# Nanobody swaps against a sulfocyanin-like protein

The target is the sulfocyanin-like C-terminal domain-containing protein from Mesorhizobium.

Target sequence: MIWRKDGGWCHEQYDNWEVERFRCLPEENVMKTISRRAALGLAAAMLMAGSAGAVQAAAIVQISLWDKGASAEMPMGLAYAAPGIDFSKATMGIKASPGTVKAGEVTFNVKNDSKDTVHEMIVMYLADPGKPLPYVEAENRVDEDKAGDKGEVSELDPGKSGTLTVELKAGKYLLICNVPGHYGAGMWAEFTVDP

Starting nanobody (VHH), numbered sequentially: QLQLVESGGGLVQAGGSLRLSCTASGSTYTMGWFRQGPGKEREFVAYISRSGDSTYYADSVKGRFTISRDNAKNTLYLQMNSLKSEDTAVYYCAAFTYESYRYVQVWGKGTRVTVSS

A model of the two together, with the target as the first chain:
Amino acid sequence: MIWRKDGGWCHEQYDNWEVERFRCLPEENVMKTISRRAALGLAAAMLMAGSAGAVQAAAIVQISLWDKGASAEMPMGLAYAAPGIDFSKATMGIKASPGTVKAGEVTFNVKNDSKDTVHEMIVMYLADPGKPLPYVEAENRVDEDKAGDKGEVSELDPGKSGTLTVELKAGKYLLICNVPGHYGAGMWAEFTVDP
Amino acid sequence: QLQLVESGGGLVQAGGSLRLSCTASGSTYTMGWFRQGPGKEREFVAYISRSGDSTYYADSVKGRFTISRDNAKNTLYLQMNSLKSEDTAVYYCAAFTYESYRYVQVWGKGTRVTVSS
Repeated sequence: MIWRKDGGWCHEQYDNWEVERFRCLPEENVMKTISRRAALGLAAAMLMAGSAGAVQAAAIVQISLWDKGASAEMPMGLAYAAPGIDFSKATMGIKASPGTVKAGEVTFNVKNDSKDTVHEMIVMYLADPGKPLPYVEAENRVDEDKAGDKGEVSELDPGKSGTLTVELKAGKYLLICNVPGHYGAGMWAEFTVDP
Repeated sequence: QLQLVESGGGLVQAGGSLRLSCTASGSTYTMGWFRQGPGKEREFVAYISRSGDSTYYADSVKGRFTISRDNAKNTLYLQMNSLKSEDTAVYYCAAFTYESYRYVQVWGKGTRVTVSS
């Protein structure tokens, strides 16, 4: 049970206390300490089509964090690897261009294209592609401590941009938004890193 | 602040049925049911979209539980059939509301369901 208020927090209901001193995960997720460890400034990143070895020394990926607006439905059951997923119902998502790069240094230029809603992007390594990520049901978000977090662009207000540069080995990855509820609403994208 | 009030919990024999209700004090987006059994973490049970057109169930309850909502009454329902002892839990209503550029999840106080063998 989570929402925001003046330095207060949305937290779980207890017997007989008020409907919980509420708190906003995102705000107090200034402990985005996790987020902050990998966060970077933003840049009008130069698109680099390096050449060499696996094509280019630094790959550039354009990321759109999108949604259909604050009035849209927010259907759930769209988490990665959810059984019977109907992705046509998603009203928020992540688009990567390109969706595949060669191993090495990768720069993600991330824009929150939403008019209304905070989003973020976390790069997750998939140790078991096709299997669900570890998830914290009561917080309605991925358990970042147990998942393979490789870096992130911290929560971006509507219309804002950020940049993340990381070294990625060949493998399968998932790009996610871990604002509460968003991953379960389908806000993720597969991302492939080739040898 | 949005408030959610559950009702309908009680004692029921295995194989029986029970219907939970949750009345919201205002408009909501996606709503759902969660539960917390003795000594366990709170776990997901079911979601329903604002319009009611999209539902999603935990595997452990598929085919036995049905989530529905009546937006004219701001009320969420959970019809629980073929109850098992493992369904014993406090059941919580949850709803998303929107504020300050975020969907915020709000919880009810819970209603206890005990399934006796």

Every binding verdict here comes from assessing the interface of a predicted structure, so neither structures nor outcomes are measured.

## Design 1: Tyr98Phe

Tyr98Phe ranks about level with the starting nanobody, which remains the template, the best design so far. Removing the hydroxyl costs a hydrogen bond to the backbone of target Asp116. The pose shifts, but the ring stays against target Ala70, suggesting that the bond is dispensable.

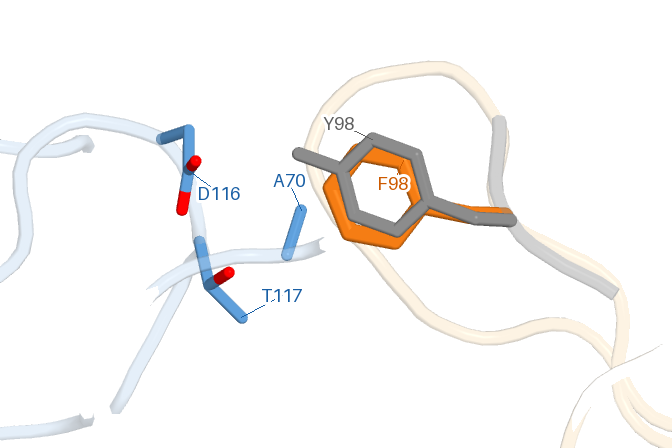
Tyr98Phe beside target Ala70, Asp116 and Thr117, with the old side chain gray, the new one orange and target residues blue. The close-ups each come from a single predicted structure, whose polar contacts are dashed; the text counts only contacts that most of the models share.

## Design 2: Tyr103Trp

Tyr103Trp is predicted to bind far worse and is dropped. The tyrosine hydrogen-bonds to the backbone of target Ala70 and rests against target Met74. With tryptophan, the nanobody cannot be placed reliably, perhaps because the larger ring fits this template poorly.

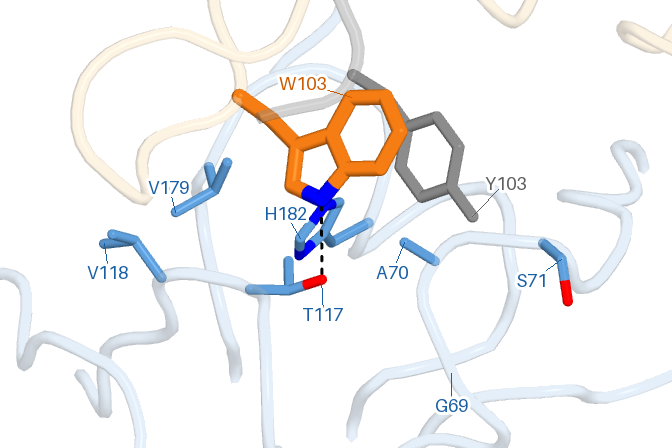
Tyr103Trp near target Ala70, Ser71, Val118 and His182.

## Design 3: Tyr101Arg

Tyr101Arg gives a better predicted binder and becomes the template. Arginine keeps the backbone-to-backbone hydrogen bond with target Val118 and the contact with Pro158, but gives up tyrosine's contact with Asp116. A positive charge may suit this acidic neighborhood, though the contacts alone do not explain the gain.

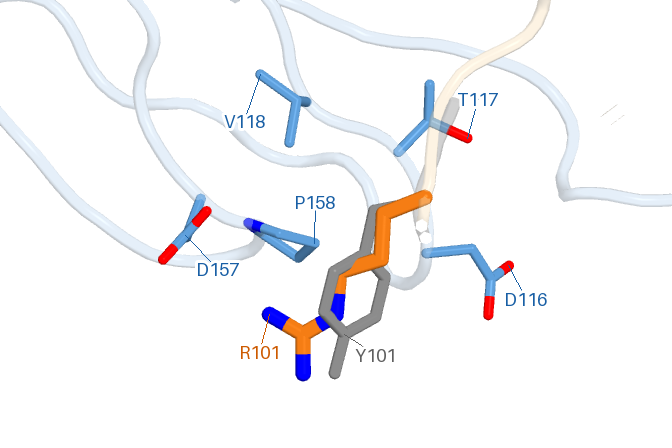
Tyr101Arg with target Asp116, Val118, Asp157 and Pro158.

## Design 4: Arg102Tyr

With Arg102Tyr, the design ranks far worse, so the template stands. Arginine lies against target Val118 and forms a salt bridge with target Glu155, whereas the variant has no dependable binding mode. This template may rely on that charge pair.

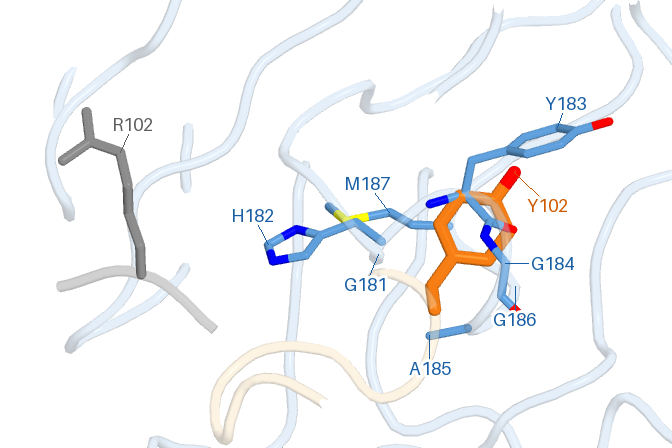
Arg102Tyr laid onto the earlier pose, with target Gly181, His182, Tyr183 and Met187.

## Design 5: Ser49Lys

Ser49Lys makes a far poorer predicted binder and is set aside. The small serine sits against target Glu73. Lysine could in principle pair with that acid, yet no convincing complex emerges, possibly for lack of room.

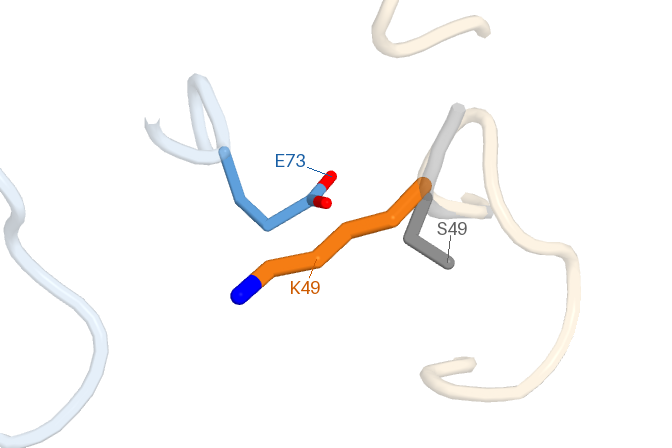
Ser49Lys laid onto the earlier pose beside target Glu73.

## Design 6: Arg102Leu

Arg102Leu ranks far worse, and arginine stays. Leucine could offer target Val118 a nonpolar surface but cannot replace the salt bridge to target Glu155. The variant's placement is uncertain, so a need for a polar partner here is only an inference.

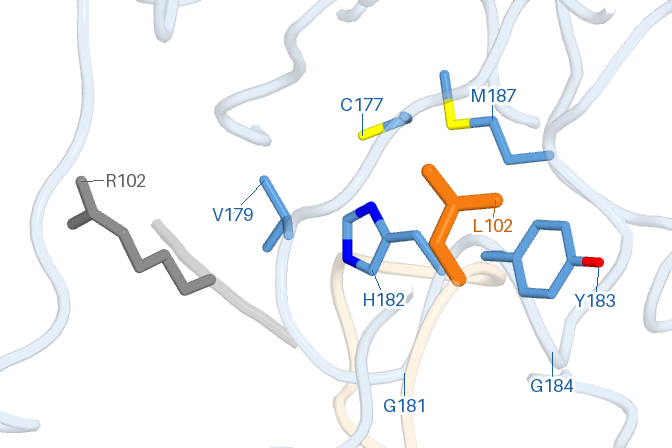
Arg102Leu laid onto the earlier pose, with target Val179, Gly181, His182 and Tyr183.

## Design 7: Tyr29Asn/Tyr98Phe/Tyr103Trp

Tyr29Asn/Tyr98Phe/Tyr103Trp is predicted to bind better, and all three swaps enter the template. Where binder Tyr29 only grazes target Ala70 and Ser71, asparagine hydrogen-bonds to the target backbone at Ala72 and Met74 and contacts Glu73. Binder Phe98 loses the bond to target Asp116 but adds contact with Thr117. Binder Trp103 stays against target Ala70 and Met74, without tyrosine's hydrogen bonds to Ala70 and His182.

Elsewhere, binder Arg101 gains packing against target Val118 and a salt bridge with Asp157. Since neither aromatic swap helps alone on the starting nanobody, Asn29 is a plausible contributor, but this design does not isolate it.

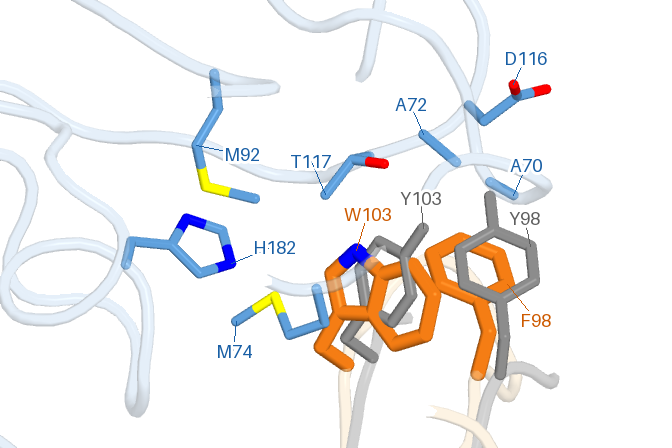
Tyr103Trp and Tyr98Phe, with the old binder laid onto the new pose, near target Ala70, Met74, Asp116 and Thr117.

## Design 8: Arg101Tyr

Arg101Tyr leaves predicted binding about unchanged, and the template keeps arginine. Tyrosine loses the salt bridge to target Asp157 but picks up contact with Asp116, which may compensate. The backbone bond to target Val118 persists. Arginine's earlier advantage apparently depends on its surroundings.

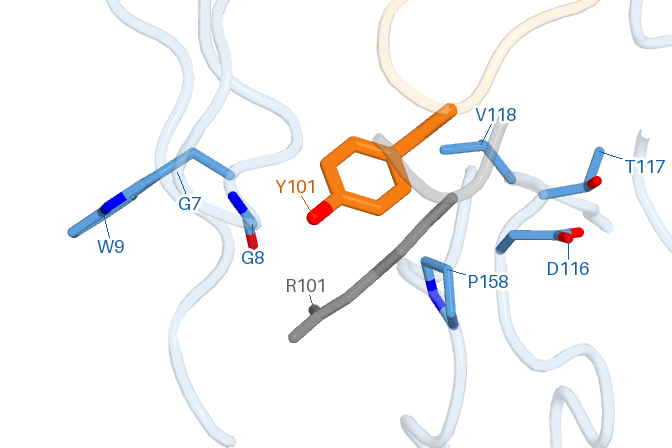
Arg101Tyr beside target Asp116, Thr117, Val118 and Pro158.

## Design 9: Arg102Tyr

On this template, Arg102Tyr ranks better and is carried forward. A hydrogen bond replaces the salt bridge to target Glu155, and the ring settles against target Val118. Further hydrogen bonds appear from binder Phe44, Tyr47 and Ser51 to target Glu137, Asn140 and Glu73, respectively. The contrast with design 4 suggests that the intervening triple swap seats the nanobody so that tyrosine can provide both packing and a polar contact.

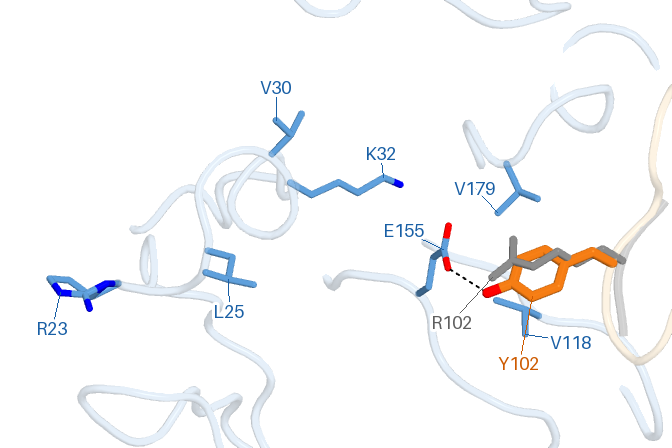
Arg102Tyr with target Val118, Glu155 and Val179.

## Design 10: Tyr47Thr

Tyr47Thr is a far poorer predicted binder and is not kept. Threonine still meets target Met76 but appears too short to hydrogen-bond with Asn140. The pose moves, and although binder Thr30 now contacts target Met76, binder Phe44 loses its backbone bond to target Glu137.

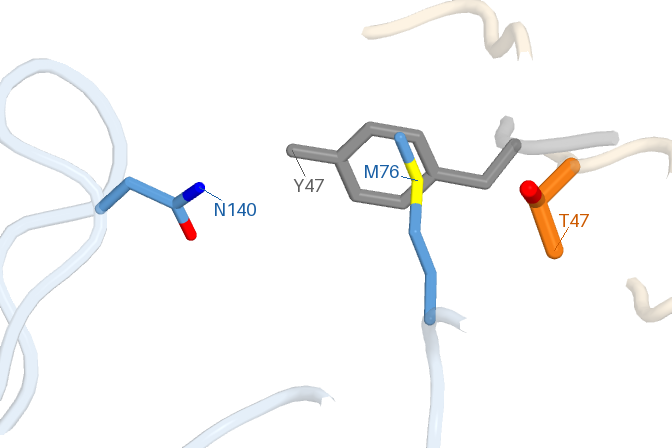
Tyr47Thr beside target Met76 and Asn140.

## Design 11: Thr30Ser

The Thr30Ser design is predicted to bind worse, leaving the template unchanged. Serine retains the hydrogen bond to the backbone of target Met74 but loses the packing there. The nanobody shifts, making new contacts with target Met76 and Glu137 while shedding the bonds that binder Phe44, Tyr47 and Ser51 gain in design 9. Threonine's methyl group probably helps steady the pose.

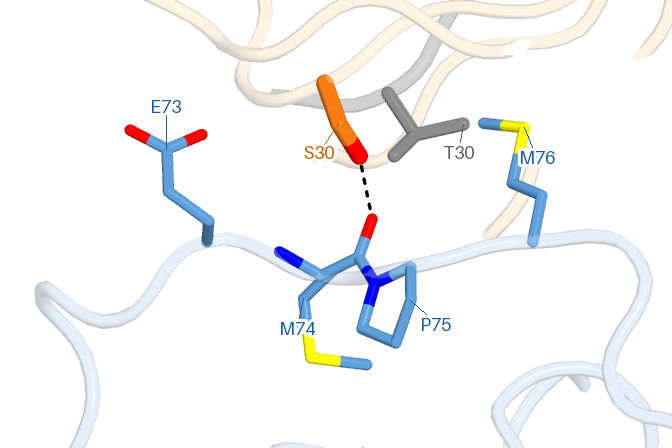
Thr30Ser along target Glu73, Met74, Pro75 and Met76.

## Design 12: Asn29Tyr

Asn29Tyr ranks far worse, so asparagine stays. Tyrosine merely brushes target Ala70, Ser71 and Glu73, and the bonds to the target's Ala72 and Met74 backbone disappear. In the shifted pose, binder Thr30 gains a bond to target Glu73, but binder Phe44, Tyr47 and Ser51 lose hydrogen bonds. This reversal isolates the value of Asn29, whose compact amide seems well matched to the loop's backbone.

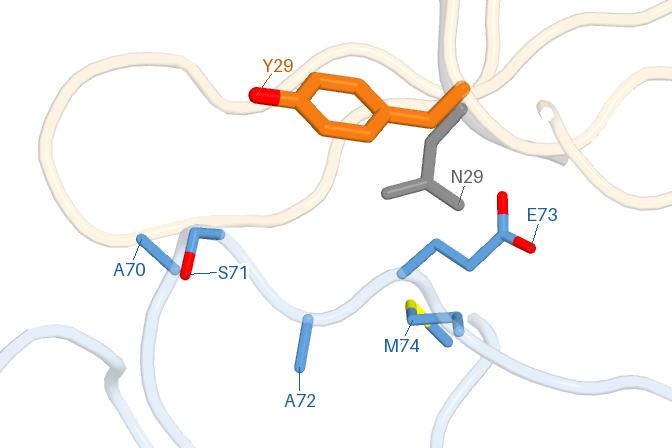
Asn29Tyr beside the target stretch from Ala70 to Met74.

## Design 13: Ser49Asn/Arg101Gly/Gln105Gly

Ser49Asn/Arg101Gly/Gln105Gly is predicted to bind far worse and is discarded. The nanobody adopts a different pose, with its Asn49 against target Glu73. Binder Gly101 keeps the backbone bond to target Val118 but loses the packing there and the Asp157 salt bridge. Binder Gly105 loses the bond to target Asn140. The glycines may also loosen the binding loop, though no single swap can be blamed.

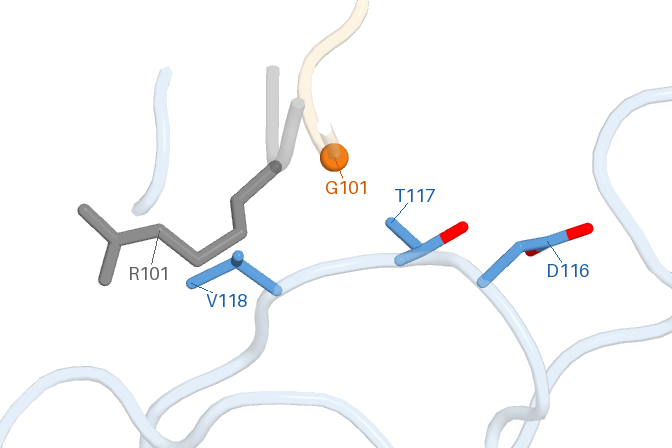
Arg101Gly, with the old binder laid onto the new pose, near target Asp116, Thr117 and Val118.

## Design 14: Ser54Asp/Tyr102Arg/Trp103Phe

Ser54Asp/Tyr102Arg/Trp103Phe ranks about the same, and the template holds. Binder Asp54 and Arg102 form salt bridges in place of hydrogen bonds with target Lys89 and Glu155, respectively. Binder Phe103 covers target Ala70 and Met74 as tryptophan does, while binder Arg101 loses its packing against target Val118. The swaps may each be neutral or may offset one another.

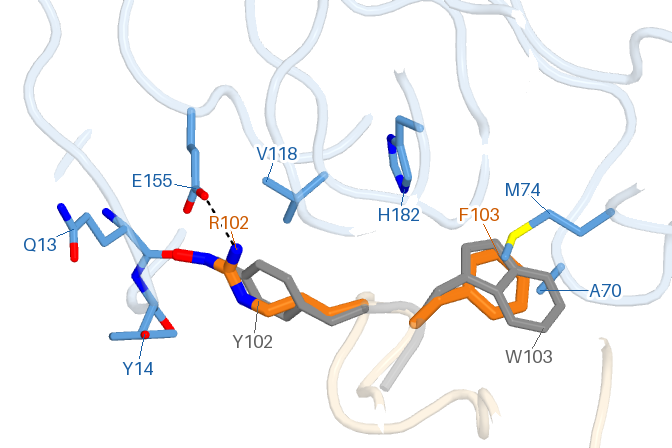
Trp103Phe and Tyr102Arg with target Ala70, Met74, Val118 and Glu155.

## Design 15: Arg50Asn/Ser51Asn/Tyr56Asn

Arg50Asn/Ser51Asn/Tyr56Asn yields a poorer predicted binder and is not adopted. Binder Asn50 keeps its backbone bond to target Glu73 but lacks arginine's bond to Ser71. Binder Asn51 loses serine's bonds to target Glu73, and binder Asn56 leaves target Gly77. The pose shifts, also breaking bonds to target Glu137 and Asn140. A looser hold on the Glu73 loop is a likely cause, though the swaps cannot be separated.

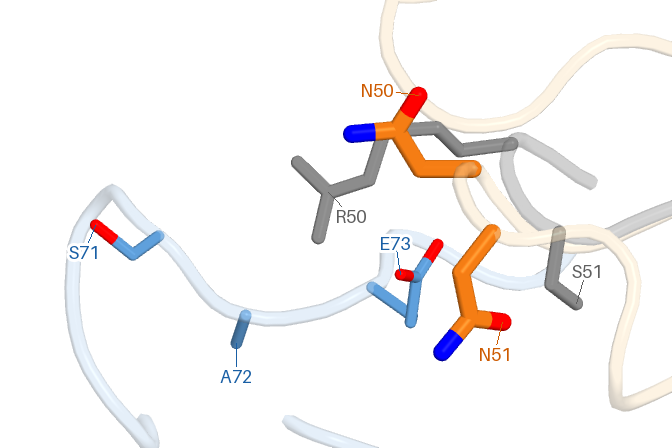
Arg50Asn and Ser51Asn beside target Ser71, Ala72 and Glu73.

## Final design: Tyr29Asn/Tyr98Phe/Tyr101Arg/Arg102Tyr/Tyr103Trp

Design 9 is the best overall. It ranks far better than the starting nanobody, and its interface is predicted with confidence.

Final sequence: QLQLVESGGGLVQAGGSLRLSCTASGSTNTMGWFRQGPGKEREFVAYISRSGDSTYYADSVKGRFTISRDNAKNTLYLQMNSLKSEDTAVYYCAAFTFESRYWVQVWGKGTRVTVSS

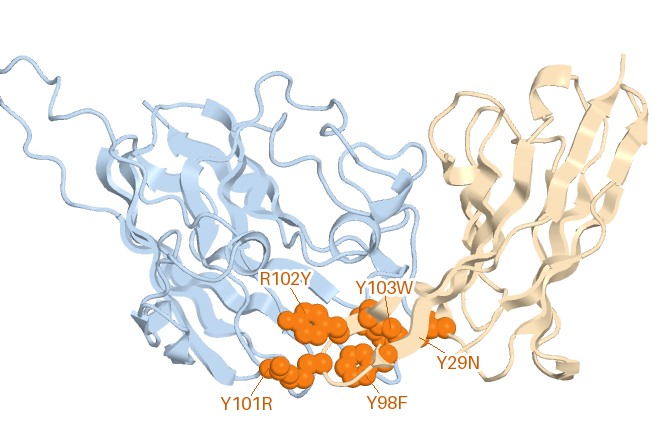
The whole final complex, with the target pale blue, the binder pale orange and side chains that differ from the start as orange spheres.

## What this target wants

The predictions favor a close hold on the target loop from Ala70 to Gly77. On the binder, that means a compact amide at 29 for backbone hydrogen bonds, threonine at 30 against target Met74, and tyrosine at 47 spanning target Met76 and Asn140. Binder Arg50, Ser51, Tyr56 and Gln105 also look worth keeping, although they are changed only in groups.

In the binder's long loop, the predictions accept phenylalanine or tyrosine at 98 and, once design 7's swaps are present, arginine or tyrosine at 101, whose backbone pairs with target Val118. They favor a residue at 102 that can both lie against target Val118 and bond to Glu155, and an aromatic ring at 103 over target Ala70 and Met74. Context matters: binder Tyr102 and Trp103 rank well only in designs that also carry Asn29 and Phe98.

The predictions argue against tyrosine at binder position 29, shorter side chains at 30 and 47, lysine at 49 and leucine at 102.